User: What chemical problem does this site on the YolD-like protein from Campylobacter pose for a minibinder?

Target: MKNDRAKIFSSFNPLSTLSKALREQERQASQKLEIDEAKAYENLEILSTLKPGDNISLTYHDGFDCIHLSGLTTQINLKLQKINIAKTEINFNDIYDITKNS

Starting binder: SPLSRMISILLALMQQIINEAISSGASPSTIRRMEQLLQDVMRAVARMMEQEAEHHHHHETEEERRRRERRRRRRIFKFLWRNRIRLNAIAQ

This is the structural model for those sequences.
């Protein structure tokens, strides 16, 4: 039974451009939500004032799931659009919410 | 300044959109249109910054100055955010 189902899925053109596009979109679309303009402005105000050593809480999309994380900011790279918090590197574009804890 | 950092962040996000379009195989004409839009946006922001620096704000209270500065930041943010959306639309 499993082998028959695997064969059926293979015959639906797993190599087709459409199949690839659908898998790529499903991986991203499963959990990445668009934030509204007001929230984007709030997040950017915080990011634009952030310094190493600031204690923050953030929620971000890691490519698969929505993750909540808190800790001390160790690095902020505006050119690369990345923030390091503890041992995690996060792209600005993946942040849903960020607040300063202090 | 926080305004300068906000502008830098938004412009870098717009450049990332172009970089993603390149990686996804967007046509050269699409990439040229996206790059032209970003250049136009950068010039417009520079003009907006220059014009506001040239205005003389006589007899302004501290509260009025803070309100003017908040409106300025929101206006520049909205301009950049709207053009980020336009840039994404070109990529599709």
């Amino acid at each position: 039974m499993k082998n028959d189902r695997a064969k059926i899925f293979s015959s639906f053109n797993p190599l087709s451009t459409l199949s690839k596009a659908l898998r790529e979109q499903e991986r991203q679309a499963s959990q990445k939500l668009e934030i509204d303009e007001a929230k984007a402005y709030e997040n950017l105000e915080i990011l634009s004032t952030l310094k190493p050593g600031d204690n923050i809480s953030l929620t971000y999309h890691d490519g698969f799931d929505c993750i909540h994380l808190s800790g001390l900011t160790t690095q902020i790279n505006l050119k690369l659009q990345k923030i390091n918090i503890a041992k995690t590197e996060i792209n600005f574009n993946d942040i849903y919410d960020i607040t300063k804890n202090s | 300044s926080p305004l300068s950092r906000m502008i830098s962040i938004l412009l870098a996000l717009m450049q990332q959109i172009i970089n993603e379009a390149i990686s996804s195989g967007a046509s050269p004409s699409t990439i040229r249109r996206m790059e032209q839009l970003l250049q136009d946006v950068m010039r417009a922001v520079a003009r907006m910054m220059e014009q506001e620096a040239e205005h003389h704000h006589h007899h302004e209270t501290e509260e009025e100055r803070r309100r003017r500065e908040r409106r300025r930041r929101r206006r520049i943010f909205k301009f950049l955010w709207r053009n980020r959306i336009r840039l994404n639309a070109i990529a599709q």

Model: A binder has to cover greasy side chains while accommodating the charged and polar groups among them. The target presents Tyr41, Leu44, Leu78 and Phe92 alongside Glu37, Glu45, Lys79 and Gln81, and the starting binder meets them with its first and third helices. All structures and binding effects here are predictions from modelling, not measurements.

User: The first candidate changes the binder's leucine 13 to methionine, arginine 74 to lysine and isoleucine 85 to lysine. How does it fare?

Model: It comes out ahead in the prediction and becomes the best design so far. In the first helix, Leu13 lay against the target's Gln81 and Asn93, whereas Met13 reaches Phe92, plausibly a better partner for a flexible, nonpolar chain. In the third helix, Lys74 rests on the target's Tyr41 as arginine did, and position 85 stays free. Hydrogen bonds also appear from binder Ile9 to target Gln81, through the backbone, and from binder Arg73 to target Tyr41. No single swap can take the credit.

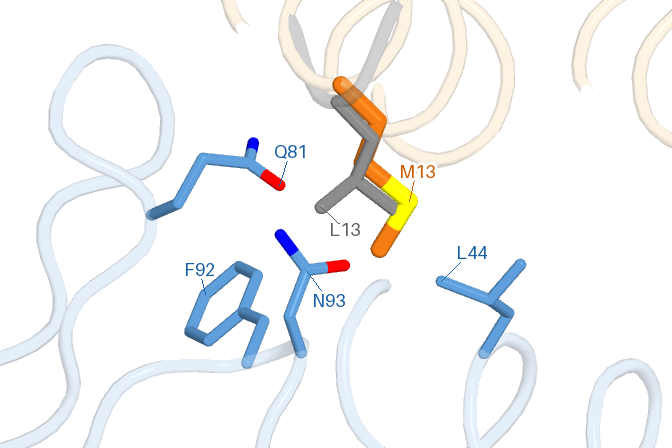
Leucine 13 to methionine near the target's Leu44, Gln81, Phe92 and Asn93, with the old side chain gray, the new one orange and target residues blue. In every panel, a dashed line is a polar contact in that particular model; only those that persist from model to model count as bonds in the text.

User: What about alanine 12 to serine, in the first helix?

Model: The prediction puts it about level, so alanine stays. Serine keeps the contact with the target's Gln81 and adds a backbone hydrogen bond to it, while binder Met13 and Gln16 also engage that residue. However, both hydrogen bonds gained in the previous candidate disappear, as does binder Ile9's contact with target Leu47. Gains and losses may cancel.

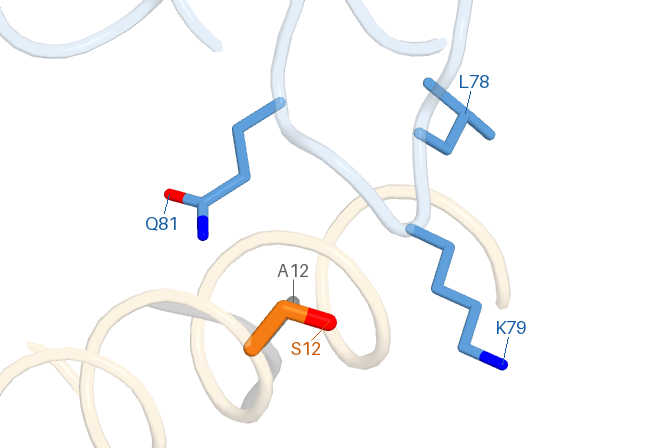
Alanine 12 to serine beside the target's Leu78, Lys79 and Gln81.

User: And arginine 5 to methionine, earlier in that helix?

Model: Predicted binding is essentially unchanged, and the swap is dropped. Arg5 hydrogen-bonds to the backbone of the target's Ser48 and Leu50 and leans on Ser48 and Leu78. Methionine gives up the bonds but keeps the nonpolar contact, which suggests that the long stem supplies much of arginine's value here.

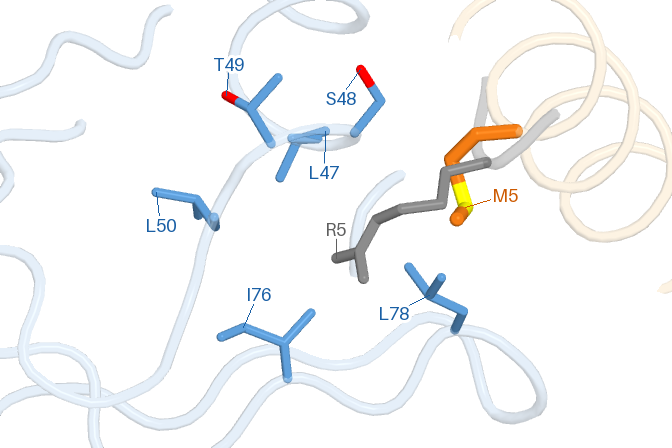
Arginine 5 to methionine near the target's Ser48, Leu50 and Leu78.

User: Suppose the binder takes isoleucine 9 to tryptophan, lysine 74 to glutamate and tryptophan 81 to phenylalanine.

Model: That candidate falls far behind in the prediction and is set aside. It has no reliable modelled placement, so only the old contacts offer clues. Ile9 nestles among the target's Leu44, Leu47, Ser48, Leu78 and Phe92, where tryptophan may be too bulky. Glu74 would bring negative charge toward an acidic target helix, and Phe81 would offer less surface to the target's Glu37 and Ala40. Any of these could contribute.

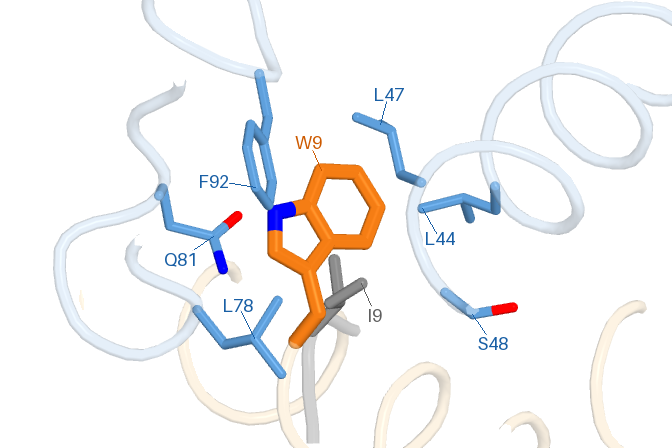
Isoleucine 9 to tryptophan, laid onto the earlier design's pose among the target's Leu44, Leu47, Leu78 and Phe92.

User: What does serine 8 to isoleucine do in the first helix?

Model: It moves ahead in the prediction and is carried forward. Ser8 had no lasting contact with the target, and Ile8 just grazes the target's Leu78 and Lys79. A little extra nonpolar cover at the rim may help, though such light contact is a thin explanation.

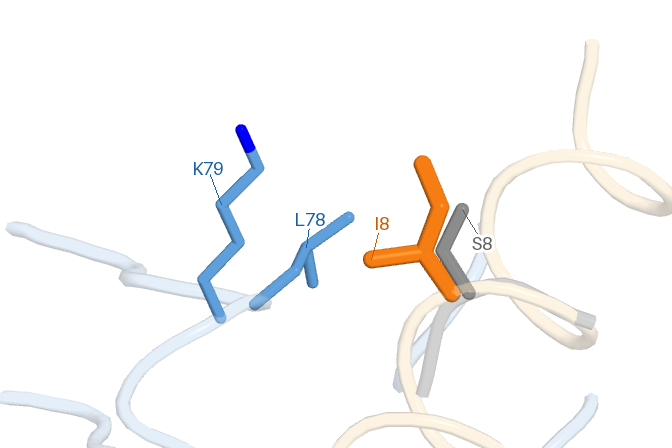
Serine 8 to isoleucine beside the target's Leu78 and Lys79.

User: How about returning the binder's lysine 74 to arginine?

Model: The two finish about even in the prediction, so Lys74 remains. Both lie against the target's Tyr41, and arginine adds a salt bridge to Glu37. Exposed charge pairs compete with water, which may be why this one brings no clear gain.

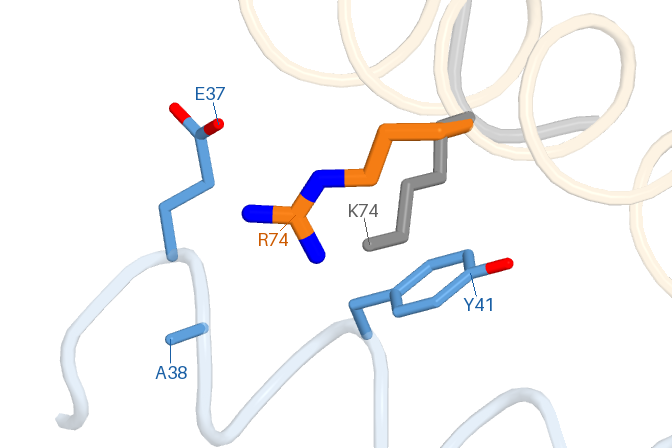
Lysine 74 to arginine near the target's Glu37, Ala38 and Tyr41.

User: What follows from leucine 10 to isoleucine, glutamine 16 to glutamate and lysine 74 to alanine?

Model: The candidate lands far behind in the prediction, and none of it is kept. In the first helix, Ile10 still meets the target's Leu44, but Glu16 loses glutamine's hydrogen bond to target Asn93 and only brushes Gln81. Ala74 scarcely reaches the target's Tyr41, which lysine covered. Binder Trp81 gains contact with target Leu44, but the lost bond and lost cover plausibly matter more. Their shares cannot be separated.

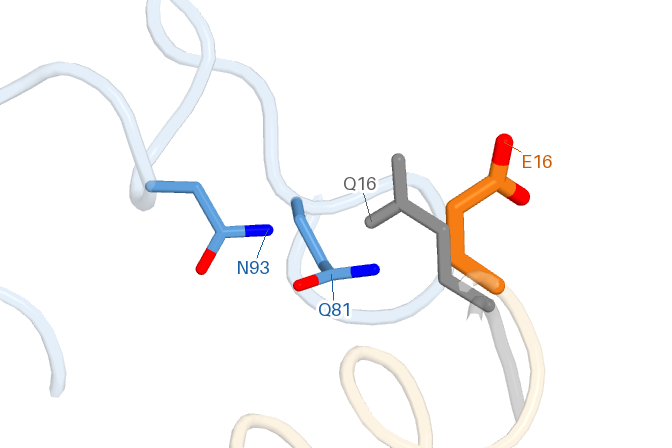
Glutamine 16 to glutamate near the target's Gln81 and Asn93.

User: And arginine 66 to glutamate, in the third helix?

Model: This comes out ahead in the prediction and joins the best design so far. Neither residue holds a contact with the target, so the interface does not explain it. Glutamate might steady the helix by easing repulsion in an arginine-rich stretch, but that is conjecture.

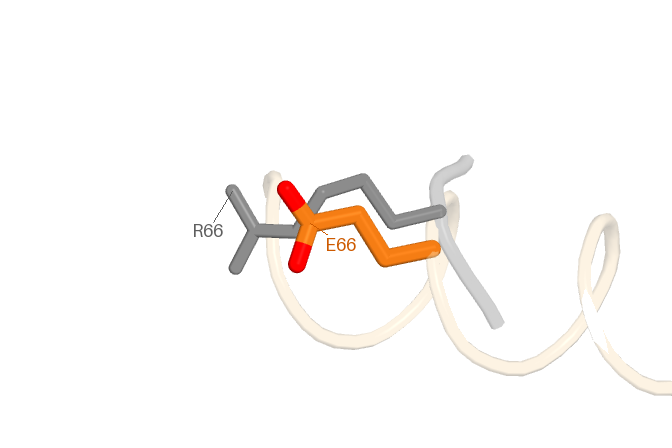
Arginine 66 to glutamate, with no target residue close enough to draw.

User: What if the binder's isoleucine 8 goes to valine?

Model: The prediction shows a tie, and Ile8 stays. The shorter valine still skims the target's Leu78 but no longer Lys79. Apparently either branched, nonpolar side chain serves at this edge.

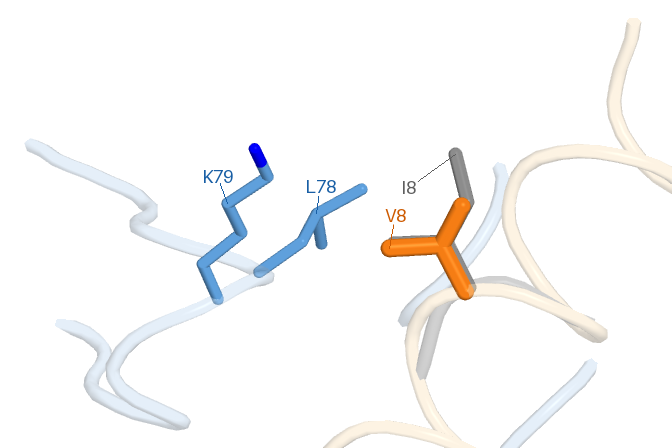
Isoleucine 8 to valine beside the target's Leu78 and Lys79.

User: How does alanine 12 to serine fare in the present design?

Model: This time it comes out ahead in the prediction and is kept. Ala12 now touches the target's Lys79 and Gln81. Serine retains the Lys79 contact and makes a backbone hydrogen bond to Gln81, while binder Ile9 loses its own bond to Gln81 and its contact with target Leu47. A similar exchange made no difference before Ile8 and Glu66 arrived, so the benefit may depend on context, though the contacts do not settle how.

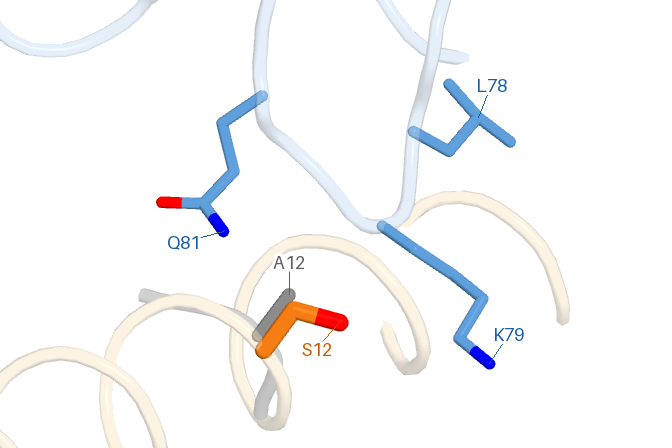
Alanine 12 to serine near the target's Leu78, Lys79 and Gln81.

User: What about glutamine 36 to arginine, in the second helix?

Model: It draws level in the prediction and is not adopted. Neither side chain engages the target, so the added charge has no evident partner there.

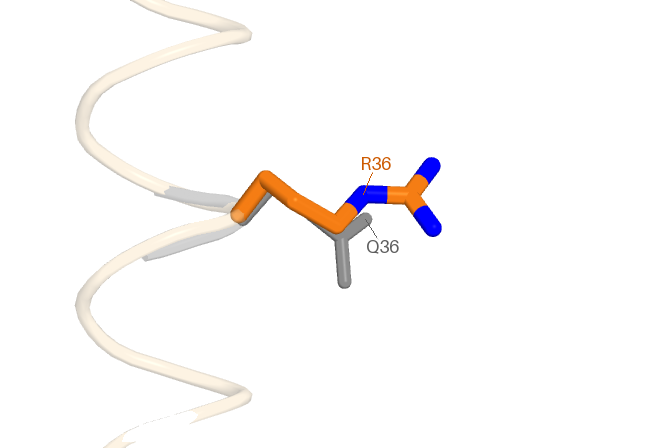
Glutamine 36 to arginine, with no target residue within drawing range.

User: And proline 2 to isoleucine, in the binder's opening loop?

Model: Predicted binding hardly shifts, so proline stays. Both residues rest against the target's Thr49 and seem to provide equivalent nonpolar contact. Binder Arg5 picks up a hydrogen bond to the backbone of target Leu50, without visible benefit.

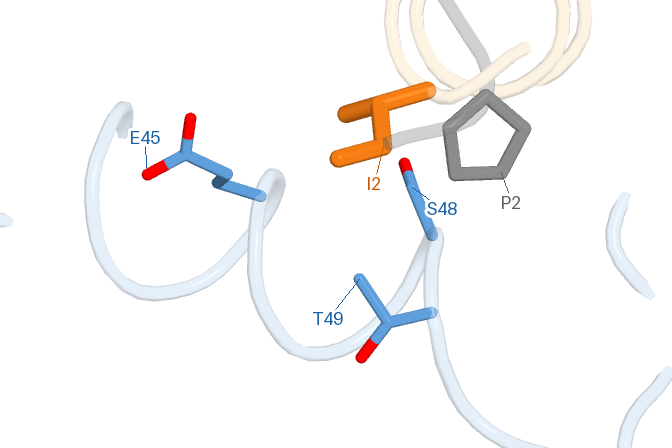
Proline 2 to isoleucine near the target's Glu45, Ser48 and Thr49.

User: What happens with glutamate 62 to proline?

Model: It is neither ahead nor behind in the prediction, and Glu62 remains. Neither residue has a stable target contact. Proline often disrupts helices, but this position is near the start of the third helix, where it is probably easier to accommodate.

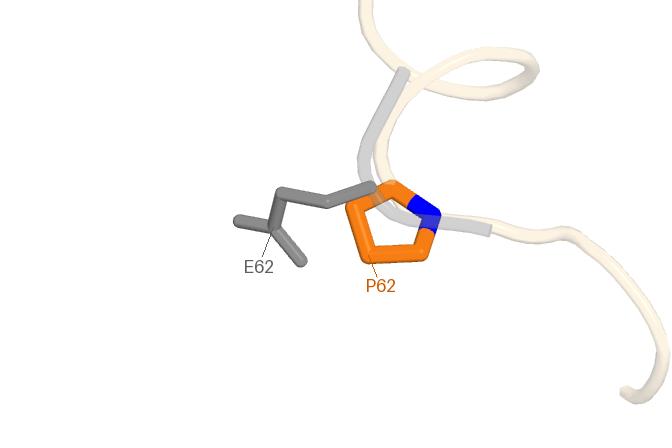
Glutamate 62 to proline, with no target residue near enough to show.

User: Consider histidine 55 to glutamine, lysine 78 to arginine and asparagine 88 to lysine in the binder.

Model: Together they come out about even in the prediction and are left out. Loop position 55 stays clear of the target. In the third helix, Arg78 forms a salt bridge with the target's Glu37, which lysine only grazed, and the previously free position 88 pairs with target Glu34. Again, extra charge pairs bring no clear gain.

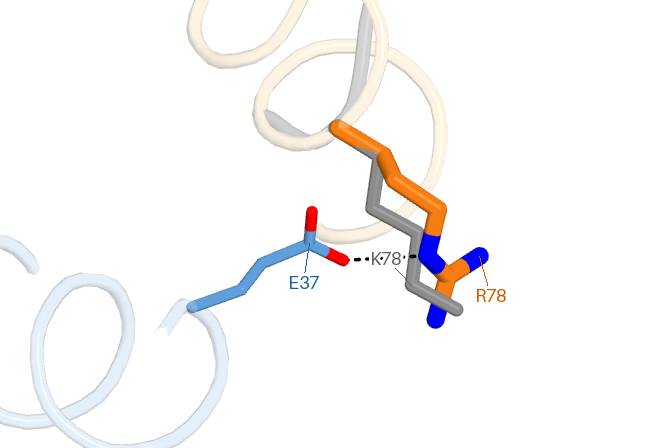
Lysine 78 to arginine beside the target's Glu37.

User: What of the binder's methionine 13 to serine, lysine 78 to tyrosine and arginine 82 to glutamate?

Model: The prediction leaves this candidate far behind, so it is discarded. Met13 lay against the target's Gln81 and Phe92, while little Ser13 hardly reaches even Gln81. Tyr78 settles against target Glu37, but Glu82 replaces a salt bridge to that residue with a nearby like charge. Binder Met6 also loses target Tyr41, and binder Phe77 loses Glu37, although binder Arg5 and Ile9 regain some contacts. Lost nonpolar cover and charge repulsion are both plausible causes.

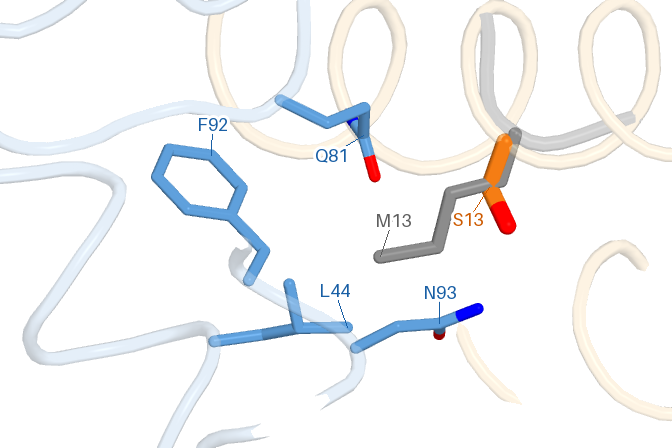
Methionine 13 to serine near the target's Leu44, Gln81, Phe92 and Asn93.

User: And methionine 6 to asparagine, isoleucine 9 to glutamate and arginine 82 to tyrosine?

Model: These trail far behind in the prediction and are not kept. The modelled binder finds no dependable position on the target. Previously, its Met6 covered the target's Tyr41, its Ile9 filled the nonpolar patch around Leu44, and its Arg82 paired with Glu37. Burying a glutamate in that patch is likely to be costly, but the other swaps could also hurt.

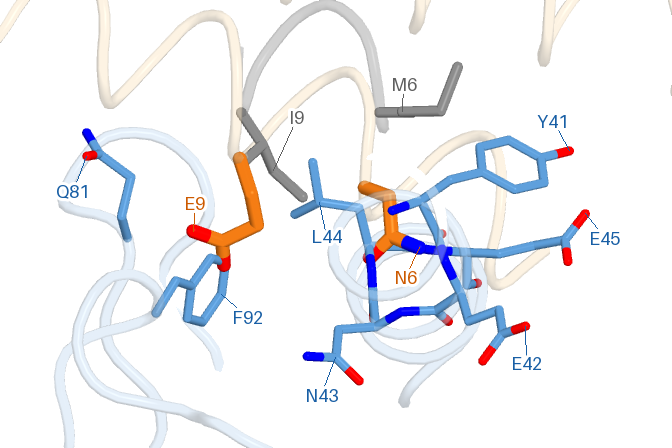
Isoleucine 9 to glutamate and methionine 6 to asparagine, laid onto the earlier design's pose near the target's Tyr41, Leu44, Glu45 and Phe92.

User: What does isoleucine 9 to threonine do alone?

Model: It comes out far behind in the prediction, so Ile9 stays. Threonine still touches the target's Leu44 and Phe92 but loses Ser48 and Leu78, and binder Phe77 loses target Glu37. Threonine is branched like isoleucine but smaller and polar, so this isolated swap suggests that the patch needs a well-fitted hydrophobic side chain.

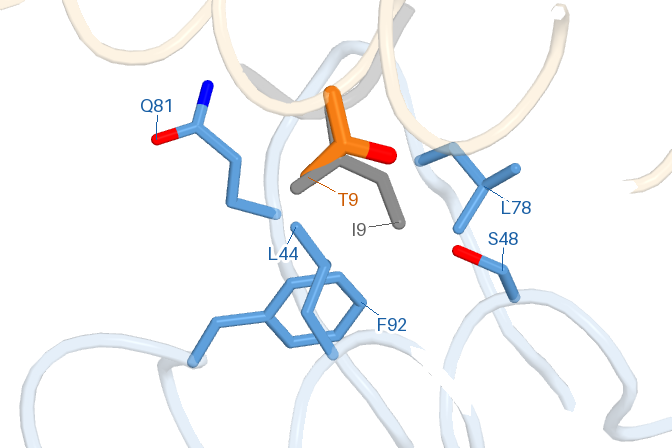
Isoleucine 9 to threonine among the target's Leu44, Ser48, Leu78, Gln81 and Phe92.

User: Which design is best overall?

Model: The one carrying Ile8, Ser12, Met13, Glu66, Lys74 and Lys85. It finishes far ahead of the start in the prediction, with a confidently modelled interface.

Final binder: SPLSRMIIILLSMMQQIINEAISSGASPSTIRRMEQLLQDVMRAVARMMEQEAEHHHHHETEEERERRERRRRKRIFKFLWRNRKRLNAIAQ

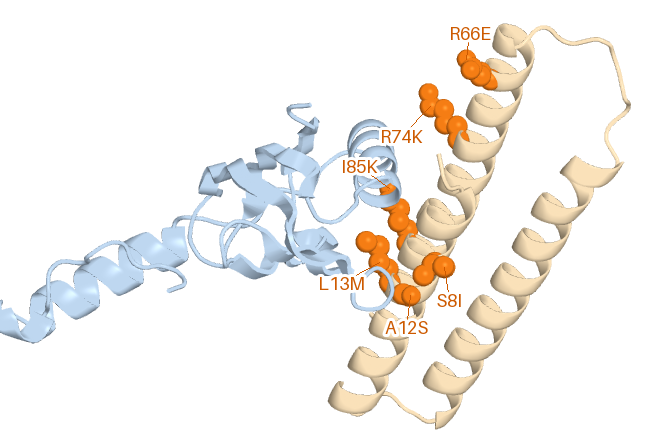
The whole final complex, with the target pale blue, the binder pale orange and side chains that differ from the start as orange spheres.

User: So what does this target want from a binder?

Model: The predictions favor a nonpolar center with polar partners around it. The clearest requirement is at binder position 9, where isoleucine fits among the target's Leu44, Ser48, Leu78 and Phe92. Around it, binder Met6, Leu10 and Met13 cover target Tyr41, Leu44 and Phe92 respectively, while the binder's aromatic Phe77 and Trp81 lie along the target helix bearing Glu37 and Ala40.

At the binder's rim, the predictions favor isoleucine or valine at 8, serine at 12 in the final context, and long side chains at 5 and 74. Binder Arg73 and Arg82 pair with the target's Glu45 and Glu37, but further salt bridges show no predicted benefit. Away from the interface, glutamate is favored over arginine at 66.

Above all, the predictions argue against a smaller, polar residue at binder position 9. More tentatively, since these swaps came in groups, they discourage bulk or charge there, shortening 13 or 74, and placing acids near the target's Glu37.